# Changes to a minibinder against a cyclophilin-like protein

The target was a cyclophilin-like domain-containing protein from Fulvivirga.

Target sequence: MAVILLYGCCCDWGKKTYSRYMIVNDSDHELTLKSFDRESQTLQKTIQLLNKGDVWEFEKFETSEPGGGFLPPEYFFEGDSILVEFDAERVLIYVGSYSERNILYENNYDLKMIDDTNTVSRFTFTEADYENAEEIRG

Starting binder: SSSSSSSAAAMSAESPAALFFLAMELIQRLRNVSGDDGESRRERERLRRQIRELLRLLDAALAAQQ

Modelled complex:
């Protein structure tokens, strides 16, 4: 089988990309997120954002570019089920991936292209999220 | 005890995952209790107590594993 190579195809096999994912606490409450994976039946990650303005970050470097797609949030949470606790008083749960305001759905992130190789995707918890959370009075 | 074995799973389903998924199920049920009557309020209170206990057990189980 002959492979045709095009001239002017420079150089690096794929360009490096930076994808930064940020979870921000913009509420007046302490946040704890716990990520669980249903298949393995294990806790994968605990994230604490105890103060307003606190940020959790995940950064992924890629060395090739066939799709350049946004990482699904299950990748950096390492899980498919998220429990969020506000002040141990209210809870939110996220399962599945394509509902409005679901942290597991990439379309609910604010995506910003810094340049063609750098993106930032941000999910921000606000006071509205606290108000919509289920009170359990813990 | 922090064991994840489950052979006689009375009220001490001990694995963190089992506690978590049960709590999630009850939280979904709590969200679905609609109404302002006394029966609905009592059901929400019952669910809240159960959820708080499951989350307390979850936190204890996770602390014992770490």
């Amino acid at each position: 089988m002959a492979v045709i190579l095009l001239y002017g195809c420079c150089c690096d096999w794929g360009k490096k990309t930076y994808s930064r994912y940020m979870i921000v606490n913009d509420s007046d409450h302490e946040l704890t997120l716990k990520s669980f994976d249903r298949e393995s039946q294990t806790l994968q990650k605990t994230i604490q954002l105890l103060n307003k303005g606190d940020v959790w970050e995940f950064e992924k470097f890629e060395t090739s570019e066939p799709g350049g797609g946004f990482l699904p949030p299950e990748y950096f949470f390492e899980g498919d089920s998220i429990l969020v606790e506000f002040d141990a008083e209210r809870v939110l749960i996220y399962v599945g991936s394509y509902s409005e305001r679901n942290i597991l759905y990439e379309n609910n992130y604010d995506l910003k292209m810094i340049d063609d190789t750098n993106t930032v995707s941000r999910f921000t918890f606000t006071e509205a999220d606290y108000e919509n959370a289920e009170e359990i009075r813990g | 005890s922090s064991s994840s074995s489950s052979s006689a799973a009375a009220m001490s389903a001990e694995s963190p995952a089992a506690l978590f998924f049960l709590a999630m199920e009850l939280i979904q049920r709590l969200r679905n209790v609609s109404g302002d009557d006394g029966e609905s309020r009592r059901e929400r209170e019952r669910l809240r107590r159960q959820i708080r206990e499951l989350l307390r057990l979850l936190d204890a189980a996770l602390a014992a594993q770490q």

All structures and binding effects described here were computational predictions, not measurements.

## 1. M24K

Engineered into the starting binder, M24K was predicted to loosen binding greatly. On helix 2, M24 had rested against target S81, I93 and V95. Lysine kept I93 and V95 but lost S81, and binder R48 stopped packing against target E135. A charge beside nonpolar side chains may have been costly here, though these modest shifts did not explain so large a drop. The change was dropped.

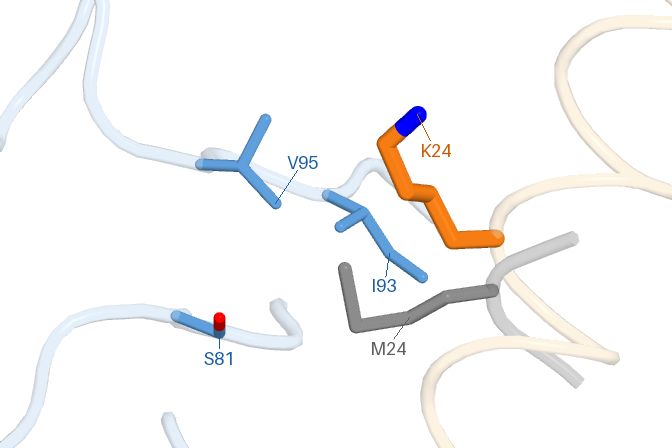
M24K near target S81, I93 and V95, with the old side chain in gray, the new one in orange and target residues in blue. Dashes in these pictures mark polar contacts in a single prediction; the description keeps to bonds found in a majority of the models.

## 2. R48K

Taken on its own, R48K appeared binding-neutral in the prediction. R48, on helix 3, had hydrogen-bonded to the backbone of target E135 and lain against E135 and I136, near the target's C-terminus. Lysine lost the bond but kept the packing, suggesting that a long, flexible, positive side chain was enough. The starting binder remained the current lead.

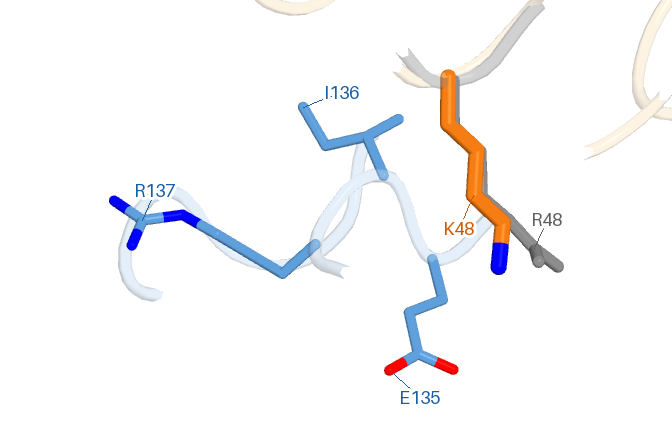
R48K beside target E135, I136 and R137.

## 3. L55Y

According to the prediction, L55Y made the binder far worse at holding the target. L55, on helix 3, had only grazed target L83, E85, V91 and I136. The tyrosine candidate could not be placed reliably, so its contacts were unknown. Possibly the space among those residues fitted leucine but not a rigid aromatic ring. L55 stayed.

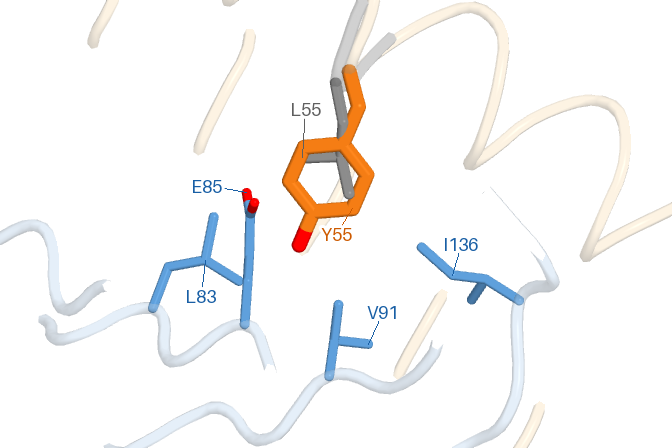
L55Y laid onto the earlier design's pose, with target L83, E85, V91 and I136.

## 4. A17D

With A17D, the binder's predicted hold on the target became looser. A17, on helix 2, had touched target Q41. Aspartate reached R38 as well, and binder F20 gained target I93, but no salt bridge formed with R38. Partly shielding a carboxylate from water without pairing its charge may have cost more than the added contact returned. The change was not kept.

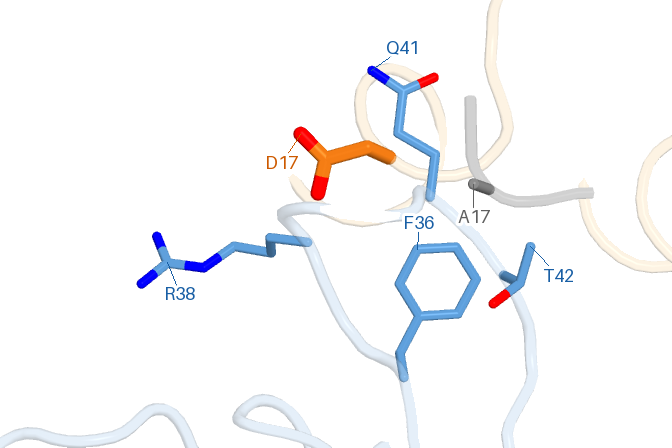
A17D among target F36, R38, Q41 and T42.

## 5. A17Y

A17Y, when placed in the current lead, shifted predicted binding favorably. Where alanine had met only target Q41, tyrosine spread across F36, D37, R38 and Q41. The broad ring probably helped by covering aromatic and polar surface that a methyl group could not reach. Binder F21 lost target R38, while binder F20 gained target I93, a gain also seen with aspartate and so unlikely to explain the improvement. This candidate became the current lead.

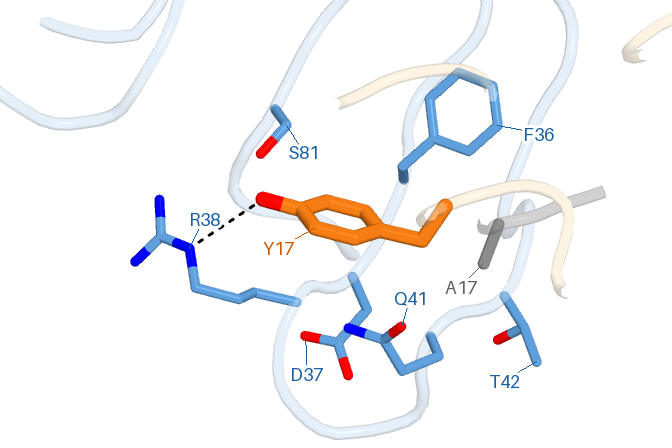
A17Y with target F36, D37, R38, Q41, T42 and S81.

## 6. L30Q

Introduced into the current lead, L30Q was predicted to loosen binding. L30, on helix 2, had leaned on target E134. Glutamine replaced that packing with hydrogen bonds to E134 and the backbone of E135. Such bonds compete with water, and on this terminal loop they apparently did not repay the loss of leucine's nonpolar contact. L30 was retained.

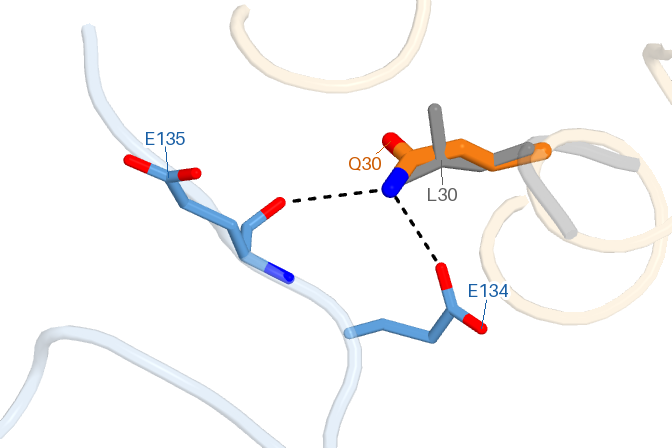
L30Q next to target E134 and E135.

## 7. R48W

On its own, R48W appeared to disfavor binding strongly in the model. Binder R48 had hydrogen-bonded to the backbone of target E135 and packed against I136, whereas tryptophan lay along I136, R137 and G138 without the bond. Lysine had shed the same bond at no evident cost, so the likelier causes were the rigid bulk or the loss of positive charge near the target's glutamates. The change was discarded.

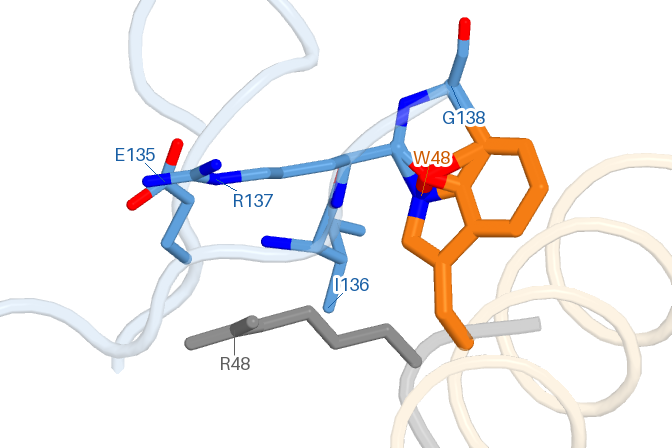
R48W alongside target E135, I136, R137 and G138.

## 8. A18S

By the prediction, A18S made the binder no better or worse at holding the target. Alanine and serine at this helix 2 position both merely brushed target Q41. The added hydroxyl found no partner on the target, consistent with a peripheral site. The current lead was unchanged.

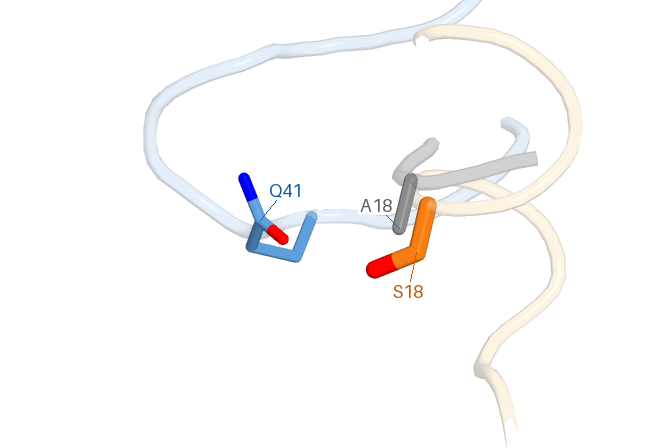
A18S near target Q41.

## 9. R31E

After R31E, the computed hold on the target was neither tighter nor looser. R31, on helix 2, had made only slight contact with target E134 in the current lead. Glutamate packed against E134, bringing like charges together, and binder I27 lost its contact with that residue. Water may have screened the repulsion, since reversing the charge mattered so little. R31 stayed.

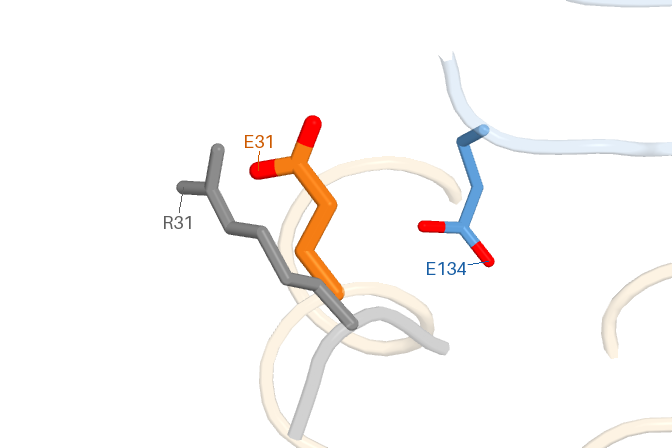
R31E beside target E134.

## 10. R48K

R48K, this time placed in a lead carrying Y17, left predicted binding where it was. Lysine again gave up the hydrogen bond to the backbone of target E135 and packed against E135 and I136, while binder I27 lost target E134. The result supported the inference that this bond was dispensable when a slender, positive side chain remained. Arginine was kept.

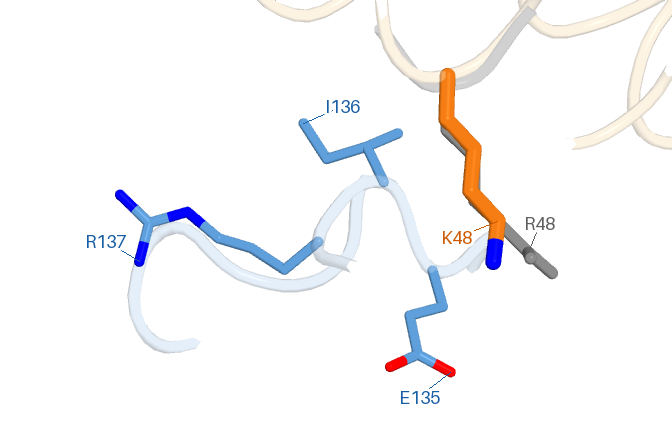
R48K with target E135, I136 and R137.

## 11. D59L

Built into the current lead, D59L was predicted to loosen binding severely. D59, on helix 3, had formed a salt bridge with K34 on a target strand. Leucine could not supply that pairing, and the candidate had no dependable pose from which to read new contacts. The charge pair may have helped to position the helix. The change was rejected.

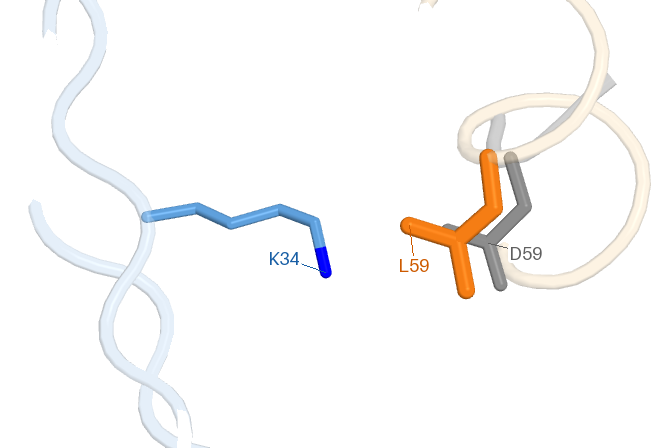
D59L laid onto the earlier design's pose, with target K34.

## 12. M24K

Taken alone in the current lead, M24K appeared neutral for predicted binding, in contrast to its large penalty in the starting binder. Here M24 had packed only against target I93. Lysine touched I93 and V95, presumably through its methylene chain, and binder R52 lost target R137. Perhaps methionine had less to lose, having no packing with target S81 in this background, or Y17 cushioned the change. The contacts did not settle which. M24 remained.

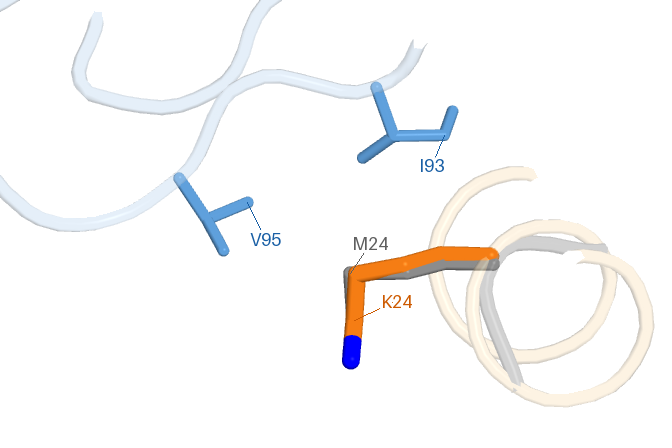
M24K against target I93 and V95.

## 13. L62E

According to the prediction, L62E made the binder better at holding the target. L62, near the end of helix 3, had rested on target K34 and L43. Glutamate kept L43, formed a salt bridge with K34, and both packed against and hydrogen-bonded to T46. It seemed to suit this mixed surface, offering a carbon stem to the leucine and a carboxylate to the polar neighbors.

Elsewhere, binder P16 gained target L43, and binder Y17 formed a backbone-to-backbone hydrogen bond with target Q41. This candidate, A17Y/L62E, became the current lead.

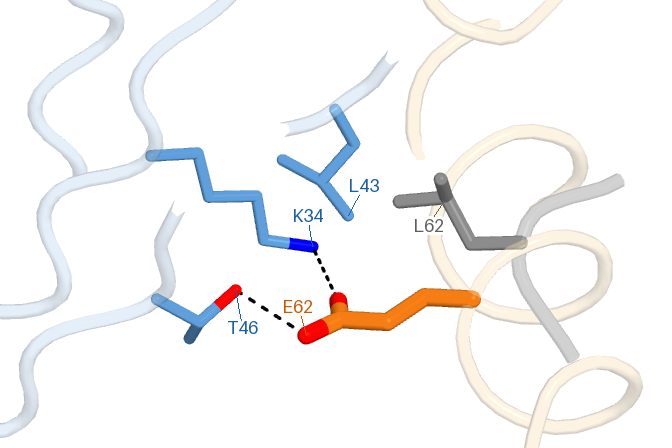
L62E with target K34, L43 and T46.

## 14. L58P

With L58P, the modelled hold on the target was looser. L58, on helix 3, had packed against target F36, but proline kept no stable contact. Binder Y17 also lost F36, and binder D59 and E62 both lost their salt bridges to target K34. New contacts from binder P16 to target F36 and binder L55 to target L83 did not compensate. Proline lacks a backbone amide hydrogen and probably distorted the helix carrying the acidic residues. L58 was retained.

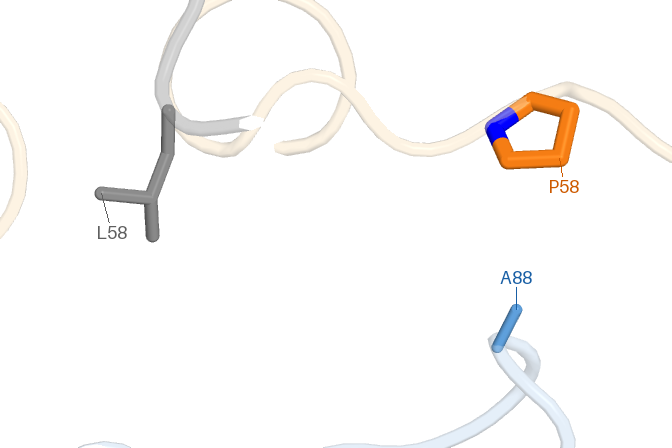
L58P, with the old binder laid onto the new pose and target A88 drawn.

## 15. S15L

S15L, when added to the current lead, left computed binding about level. S15, in the loop before helix 2, had touched and hydrogen-bonded to target Q41, whereas leucine made no lasting contact. Binder Y17 lost target D37 and its backbone bond to Q41, but gained T42. Binder R31 and L58 picked up target E134 and K34, respectively. These gains and losses may have balanced. The change was not adopted.

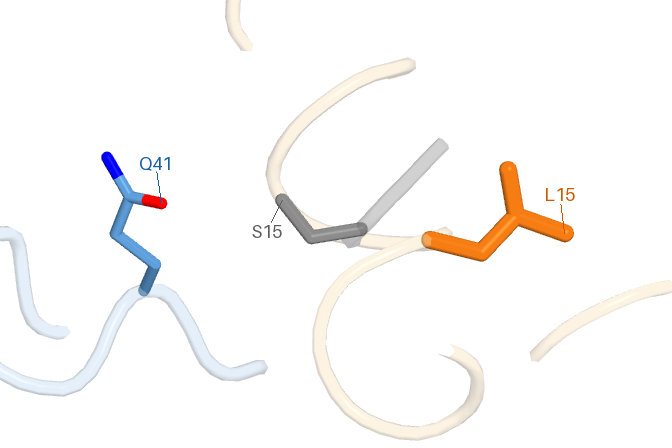
S15L near target Q41.

## 16. E45Y

Engineered into the current lead, E45Y was predicted to preserve binding. Glutamate and tyrosine at this helix 3 position each only skimmed target G138, and binder R48 lost its packing against that residue. The ring apparently had little surface to cover at the target's very end. The current lead stood.

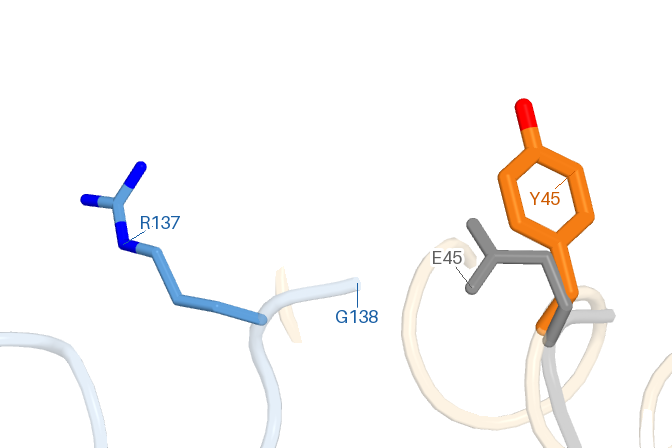
E45Y near target R137 and G138.

## The final design and what the target wants

The best design overall was A17Y/L62E. It was predicted to bind far better than the starting binder, with a confidently modelled interface.

Final binder: SSSSSSSAAAMSAESPYALFFLAMELIQRLRNVSGDDGESRRERERLRRQIRELLRLLDAAEAAQQ

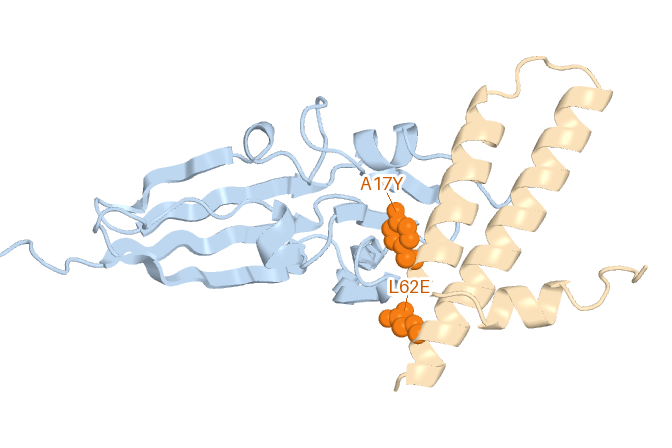
The whole final complex, with the target in pale blue, the binder in pale orange and the side chains that differ from the start as orange spheres.

On binder helix 2, the predictions favored a broad aromatic side chain at position 17, covering target F36, D37, R38 and Q41. Binder F20, M24 and I27 supplied nonpolar packing across target F36, L83, V91, I93 and V95, although F20 and I27 were never varied and the value of M24 depended on the background. At binder position 30, leucine against target E134 was preferred to hydrogen-bonding glutamine.

On helix 3, the predictions favored acidic residues at positions 59 and 62, both paired with target K34, with glutamate at 62 also reaching target L43 and T46. They favored keeping leucine at binder 55 and 58, and arginine or lysine at binder 48, beside target E135 and I136. Binder I51 and R52 also held target I136 but went untested. Binder positions 15, 18, 31 and 45 tolerated the changes tried.

The predictions argued against bulky aromatics at binder 48 or 55, aspartate at 17, proline at 58 and a nonpolar replacement for D59, and they made lysine at 24 a risk. Overall, they favored side chains matched in size and charge to the target surface, since added contacts or hydrogen bonds alone did not ensure better computed binding.